Interviewer: The target is a HEPN domain-containing protein from the Microgenomates group: MTQGELIDYWLKAAEDSWETALGLVKLKKYHHALFFCHLALEKILKGLVFKKTDSHALPIHDLVKLAEQAGIFLTEGQRKDLEEITTWNIQARYDTVKRAFYKKSTEKFTDLWTKKVGELFLWFKNQY

The starting design is a 67-residue minibinder: WSEYIEEELEEEIELLKEYLEDLKEILRNDGPELDESDKEELKAIIRLIRNLIRRIRRFWRAMRLRQ

A model of the two together, with the target as the first chain:
């Protein structure tokens, strides 16, 4: 793959993930939607790392570390938001915490956080 | 690039497959009771997740061949 093809992969995978999350909110599938929210931000950030550094992002799920690798300045509020969103990847993967994640993924929680994720997603996308 | 990276990609695909099967089961079991708009949205989401799995597999294969 060329550099342009790799950037396109990351961006399109991120956009598909974000569109999936929005559709899942409409269908009231909240914990599924939150998982795809994290996935969308992870992929958009990994594409930014690659675009800005010509090097592949670290194979991690930590959104704060990915933003730092991309040279993006985060406010304290943005950092705390990305830390929370990062936990959804872990909580969706492990049986010991998966039920608690499903329970906290209410309509109110999900509506609040998809708004926050949407703002972050657009902000990262505009840095391409 | 390491075996850890390939394990992470494999885990991601498996989790996406789990979510895909959850949604397919909803379409099969509850589909007759869903209105047409919700049914169409569910089908579109299923297609998006399938496309995402295909993008990840293509990316993974391309990266393996470069090594």
């Amino acid at each position: 793959m060329t550099q342009g093809e790799l950037i396109d992969y990351w961006l399109k995978a991120a956009e598909d993930s974000w569109e999936t999350a929005l559709g899942l909110v409409k269908l009231k599938k909240y914990h599924h939607a939150l998982f795809f929210c994290h996935l969308a931000l992870e992929k958009i950030l990994k594409g930014l790392v690659f675009k800005k550094t010509d090097s592949h992002a670290l194979p991690i799920h930590d959104l704060v570390k990915l933003a730092e690798q991309a040279g993006i300045f985060l406010t304290e509020g943005q950092r705390k938001d990305l830390e929370e969103i990062t936990t959804w990847n872990i909580q969706a993967r492990y049986d010991t915490v998966k039920r608690a994640f499903y329970k906290k993924s209410t309509e109110k929680f999900t509506d609040l956080w998809t708004k926050k994720v949407g703002e972050l997603f657009l902000w990262f996308k505009n840095q391409y | 690039w390491s075996e850890y990276i390939e394990e992470e990609l494999e885990e991601e695909i498996e989790l996406l497959k789990e979510y895909l099967e959850d949604l397919k089961e909803i379409l099969r079991n509850d589909g007759p009771e869903l209105d047409e708009s919700d049914k169409e949205e569910l089908k579109a989401i299923i297609r998006l997740i399938r496309n995402l799995i295909r993008r990840i597999r293509r990316f993974w294969r391309a990266m393996r061949l470069r090594q």

How does it sit?

Designer: Every structure and binding outcome here is a computed prediction rather than a measurement. The binder lays two helices against the target. Helix 1 runs from the target's P59 loop, past R93 and K43, to an aromatic patch of H32, F35 and F36. Helix 2 follows a target helix from L27 back to Y9 and L6.

Interviewer: In the first trial, would E11->Q/I45->L/M63->V likely compromise the binder's hold?

Designer: Yes, the predicted hold is far weaker. Neutral Q11 loses the salt bridge to target R93, and shorter V63 leaves target H56, while L45 keeps its neighbors and adds target T20. Contacts with target P59 and H61 also go. No single change can be blamed, and the start remains the incumbent, our best so far.

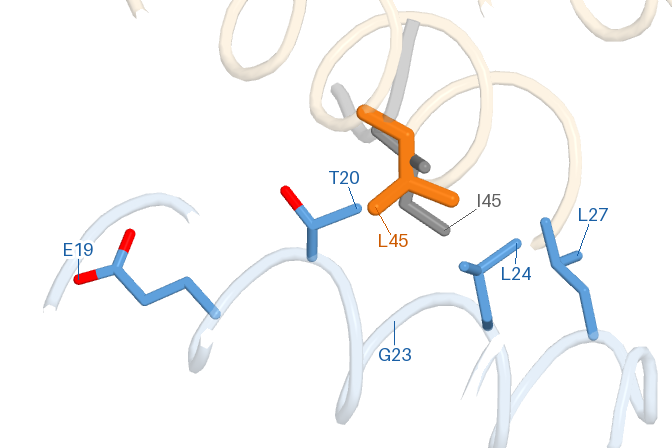
I45->L beside target T20, G23, L24 and L27, with the old side chain gray, the new one orange and target residues blue. In every panel, a dashed line is a polar contact in that particular model; some don't hold up in repeat predictions, and the text doesn't count them.

Interviewer: Would swapping the incumbent for the I5->T variant improve binding?

Designer: No, it's predicted to be a lateral move. Smaller, polar threonine only grazes target P59, where isoleucine packs. Binder Y4 gains a hydrogen bond to that proline's backbone, which may compensate.

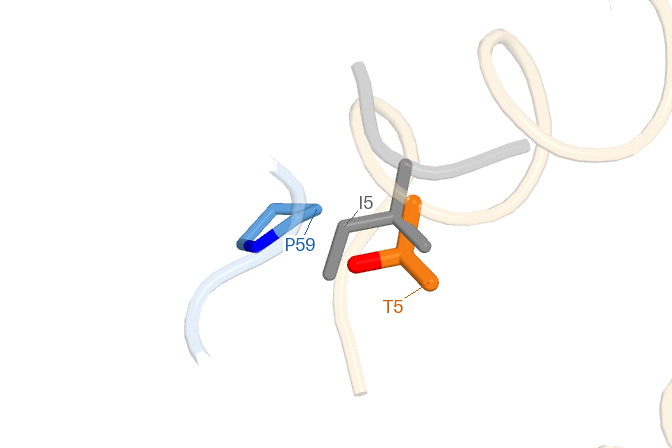
I5->T beside target P59.

Interviewer: With I56->K/F59->L, is binding tightened or loosened?

Designer: Greatly loosened, by the prediction. In the incumbent, F59 rests against target L6, Y9 and W10, and I56 brushes target Y9 and K43. The variant cannot be placed reliably, so lost aromatic packing and repulsion between lysines are only possible explanations.

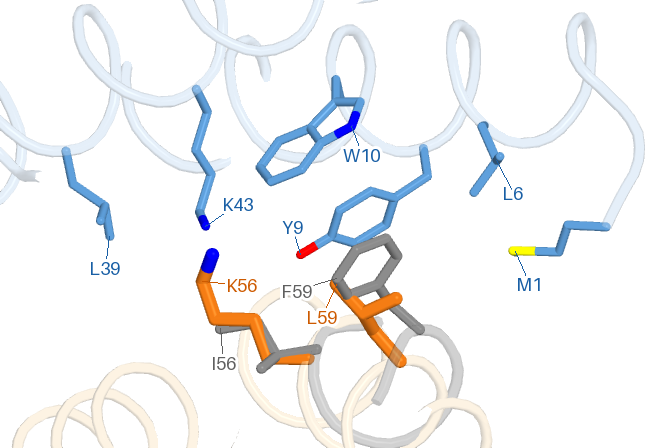
I56->K/F59->L laid onto the earlier design's pose, near target L6, Y9, W10 and K43.

Interviewer: How does E8->K/D22->R/F59->M stack up against the incumbent?

Designer: Far behind on predicted binding. Reversing the charge at position 8 removes a hydrogen bond to target H61 and a salt bridge to target R93, and binder E11 loses its bridge too. M59 keeps target Y9 and W10 but drops L6. Position 22 hardly reaches target H32 either way.

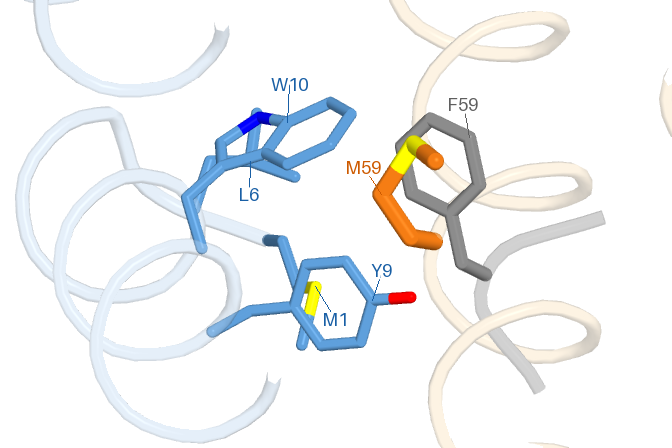
F59->M beside target M1, L6, Y9 and W10.

Interviewer: Would you classify R58->Y/R66->M as affinity-enhancing, affinity-reducing or neutral?

Designer: Neutral, as computed. Y58 finds target M1, where arginine has no stable partner, while position 66 stays on the fringe with either side chain. The added packing seems to count for little.

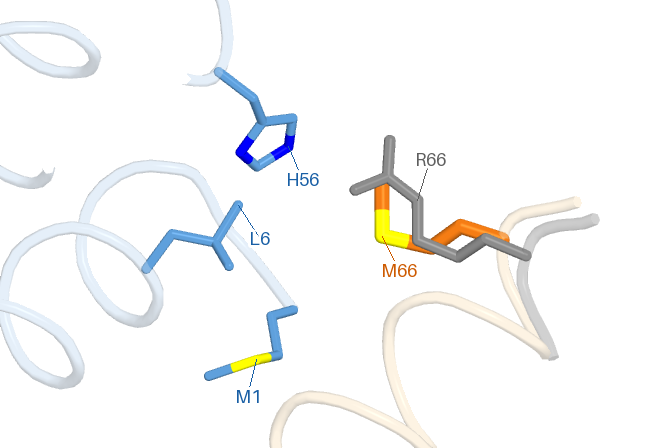
R66->M near target M1, L6 and H56.

Interviewer: Tighter or looser binding after I49->L?

Designer: Looser, in the prediction. Both isomers contact target T20 and F36, so the immediate partners don't explain it. Farther off, binder L23 loses target L24 and binder E41 gains target K26, suggesting a shift in seating.

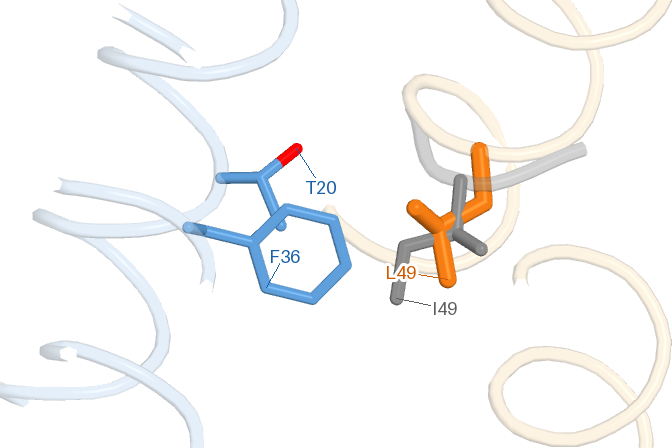
I49->L beside target T20 and F36.

Interviewer: Would E8->F likely compromise the hold?

Designer: Unlikely; the hold is predicted to tighten. Glutamate's polar links to target H61 and R93 give way to a ring lying against target P59, I60 and H61, and binder L15 now meets target R93. Covering this loop with nonpolar surface may be worth more than polar bonds that compete with water. This variant becomes the incumbent.

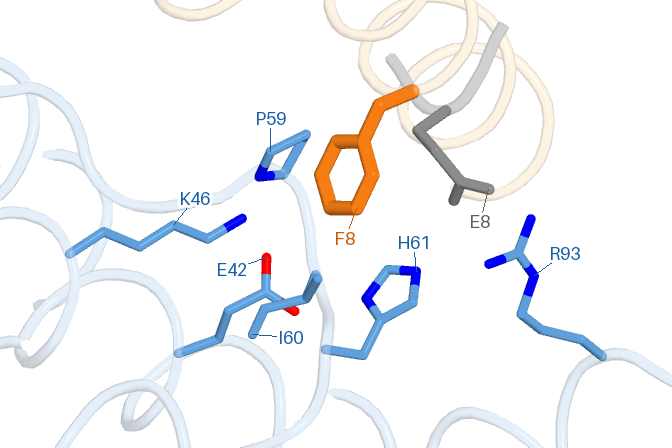
E8->F among target P59, I60, H61 and R93.

Interviewer: Would trading that incumbent for its L48->I/I49->L variant be an improvement?

Designer: No, modelled binding stays about level. Position 48 keeps target D16 but loses E19 and T20, and position 49 retains only target F36. These thinner contacts don't explain why I49->L is tolerated here yet costly alone in the starting design.

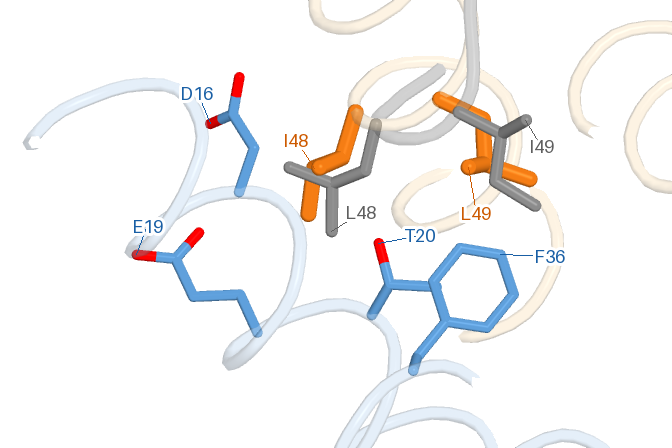
L48->I/I49->L beside target D16, E19, T20 and F36.

Interviewer: Does E12->W tighten or loosen binding?

Designer: It loosens predicted binding sharply. Binder E12 forms a salt bridge with target K43, despite lying near the like charge of target E42. The tryptophan variant has no trustworthy placement. Losing the charge, adding bulk, or both could be responsible.

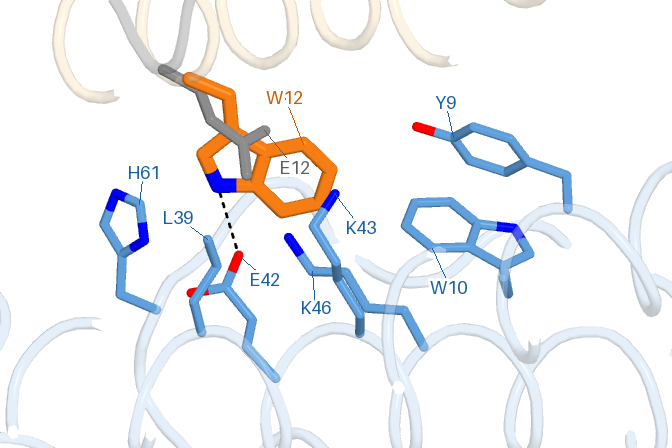
E12->W among target L39, E42, K43 and K46.

Interviewer: Where does E41->W/F59->M stand against the incumbent?

Designer: Far behind it, as modelled. W41 adds target K26 to G23 and L27, but M59 gives up target L6 and H56, and binder L48 slips off target D16. Replacing F59 again accompanies a large loss, which suggests its ring matters, although it isn't changed alone.

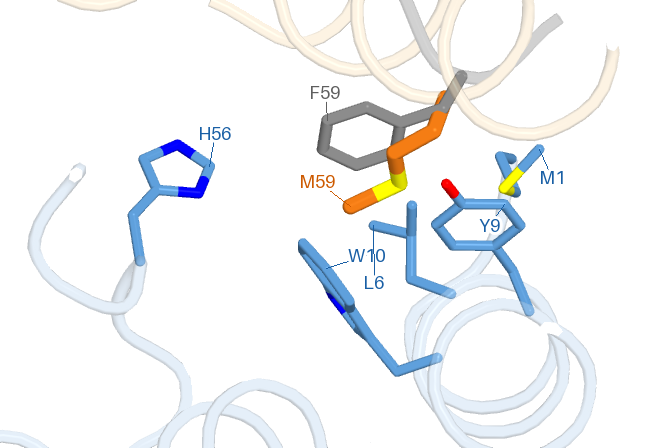
F59->M beside target L6, Y9, W10 and H56.

Interviewer: Is Y4->V/E41->T affinity-enhancing, affinity-reducing or neutral?

Designer: Affinity-enhancing, by the prediction, and both changes carry forward. V4 largely lets go of target P59, which tyrosine leans on. T41 keeps target G23 and L27 and adds K26, which also hydrogen-bonds to binder S37. A shorter side chain may let helix 2 settle better, but the two changes can't be separated.

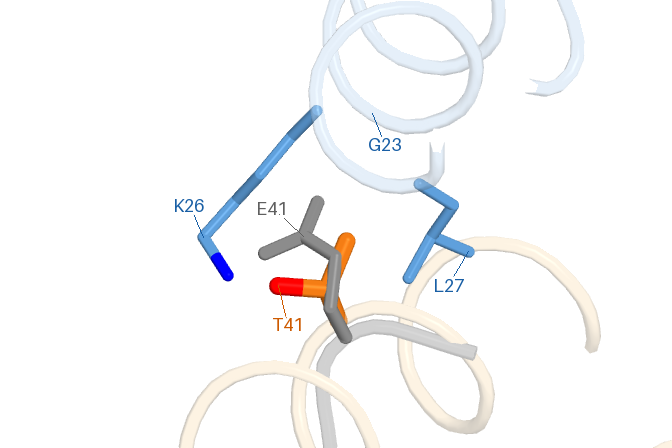
E41->T beside target G23, K26 and L27.

Interviewer: Tighter or looser after L23->F/S37->E/A62->Y?

Designer: Tighter, as computed. F23 packs against target L24 and H32, where leucine only skims L24. E37 replaces the hydrogen bond to target K26 with a salt bridge and packing. Y62 reaches target L6 as well as M1, and binder R58 pairs with target E5. Any of these could help, and all three changes enter the incumbent.

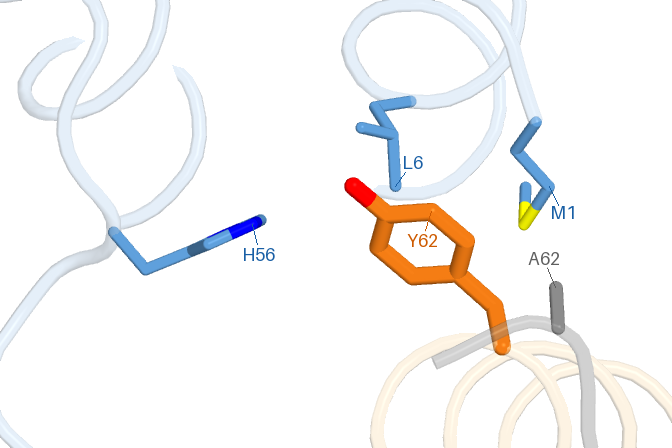
A62->Y near target M1, L6 and H56.

Interviewer: Is L15->I/R55->Y/I56->A likely to compromise the hold?

Designer: Unlikely; the expected hold stays about the same. I15 keeps target F35 and R93, and position 56 remains marginal. Y55 preserves packing with target Y9, K12 and A13, trading the salt bridge to target D16 for a hydrogen bond and packing. New hydrogen bonds elsewhere may offset binder R58 losing target E5.

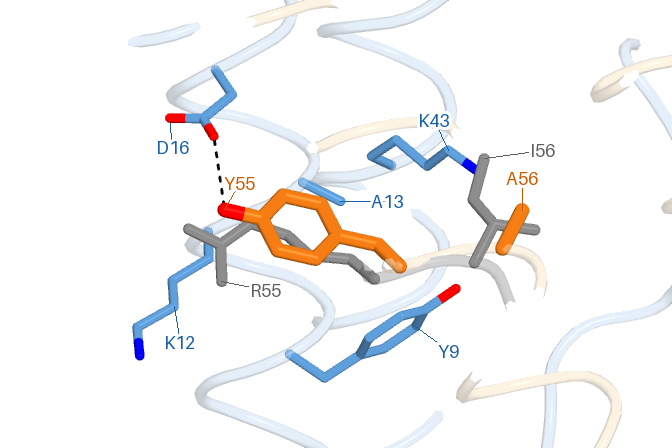
R55->Y/I56->A near target Y9, K12, A13, D16 and K43.

Interviewer: Would replacing the incumbent with I5->M/I26->E/R55->Y improve things?

Designer: No, it's a sideways step in predicted binding. M5 stays on target P59, and Y55 again hydrogen-bonds to target D16. E26 turns a glancing contact with target K29 into a salt bridge, while binder R58's bridge disappears.

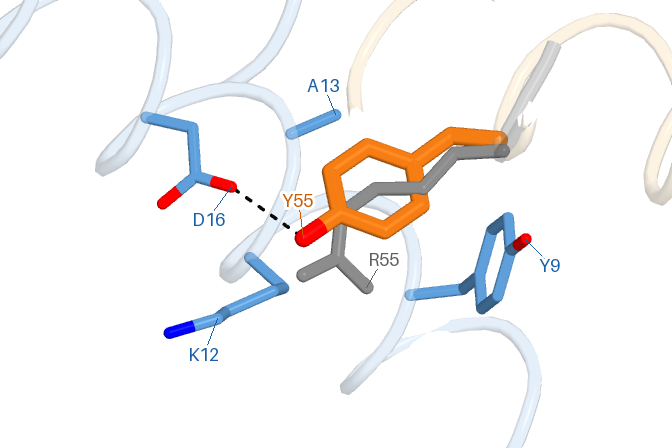
R55->Y beside target Y9, K12, A13 and D16.

Interviewer: With V4->A/I45->V, is binding tightened or loosened?

Designer: Seemingly neither, as modelled. Position 4 scarcely meets target P59 before or after. V45 loses target L27 but keeps G23 and L24. Other binder residues still cover that leucine, perhaps making the trim affordable.

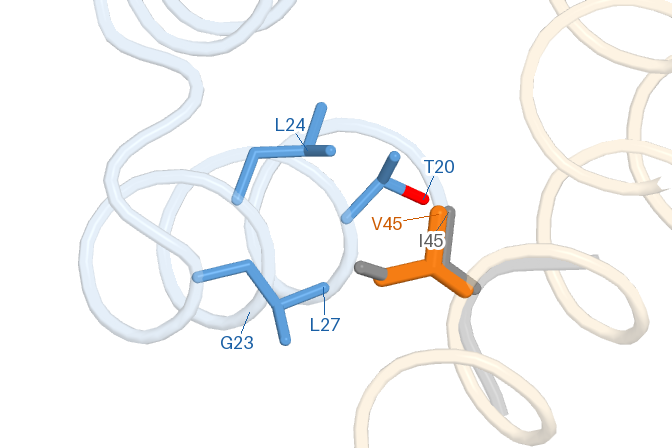
I45->V beside target T20, G23, L24 and L27.

Interviewer: How does I5->M alone compare with the incumbent?

Designer: Roughly level in computed binding. Methionine rests on target P59 as isoleucine does, though binder R58 loses its bridge. With threonine also tolerated, this position looks permissive.

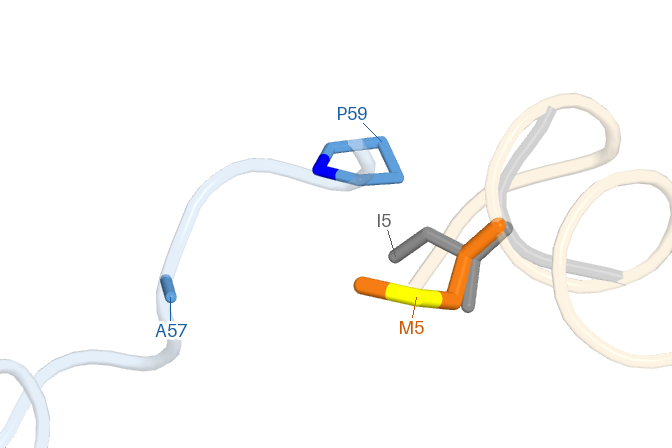
I5->M beside target A57 and P59.

Interviewer: How would you classify I49->F/L52->Q/M63->N: enhancing, reducing or neutral?

Designer: Strongly affinity-reducing, in the prediction. F49 keeps target T20 and F36. Q52 leaves target A13 and hydrogen-bonds to target S17 and T20, N63 nearly loses target H56, and binder F23 comes off target H32. Burying a polar amide or crowding in a ring could outweigh the new bonds, but this trial isolates neither.

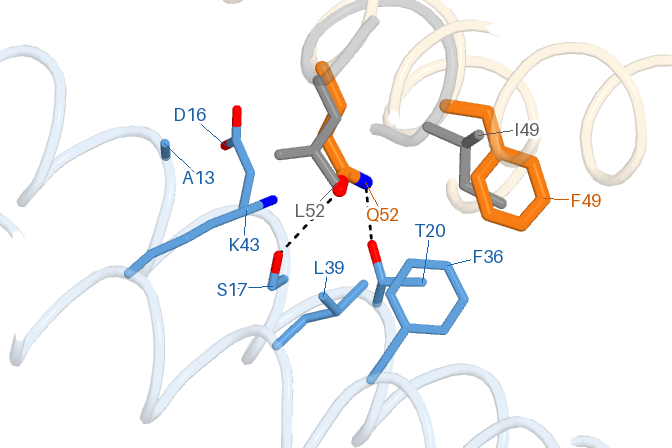
I49->F/L52->Q among target A13, D16, S17, T20 and F36.

Interviewer: Which design is best overall?

Designer: The one carrying Y4->V/E8->F/L23->F/S37->E/E41->T/A62->Y. It has a confidently modelled interface and is predicted to bind far better than the start: WSEVIEEFLEEEIELLKEYLEDFKEILRNDGPELDEEDKETLKAIIRLIRNLIRRIRRFWRYMRLRQ

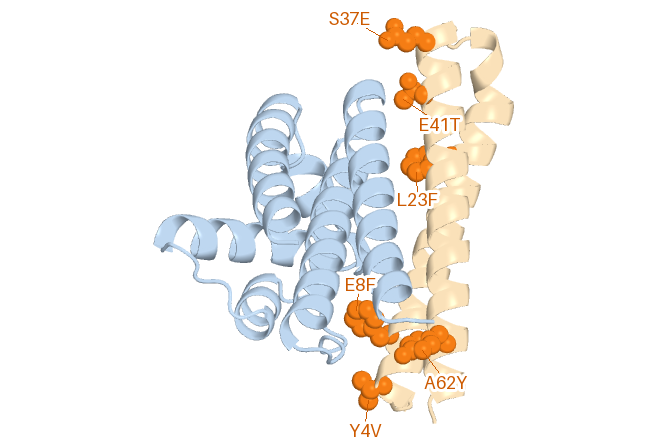
The final complex, with the target pale blue, the binder pale orange and side chains that differ from the start as orange spheres.

Interviewer: What does this target want from a binder?

Designer: The predictions favor broad nonpolar packing with a few well-placed charges. On helix 1, the clearest gain is phenylalanine at position 8, against the target's P59 to H61 loop. Binder L15, L16, Y19 and F23 cover the target's aromatic patch, and binder E12 supplies an acid for target K43.

On helix 2, they favor aliphatic side chains at 45, 49 and 52 along the target helix, and aromatic ones at 59 and 62 near target L6. Compact T41 and acidic E37 suit the region around target K26, although most of these preferences rest on grouped changes.

Binder positions 5 and 55 appear to allow some variety. The predictions argue against tryptophan at 12 and leucine alone at 49, and less directly against replacing F59 or making 52 and 63 polar. An extra hydrogen bond or salt bridge does not by itself ensure better predicted binding.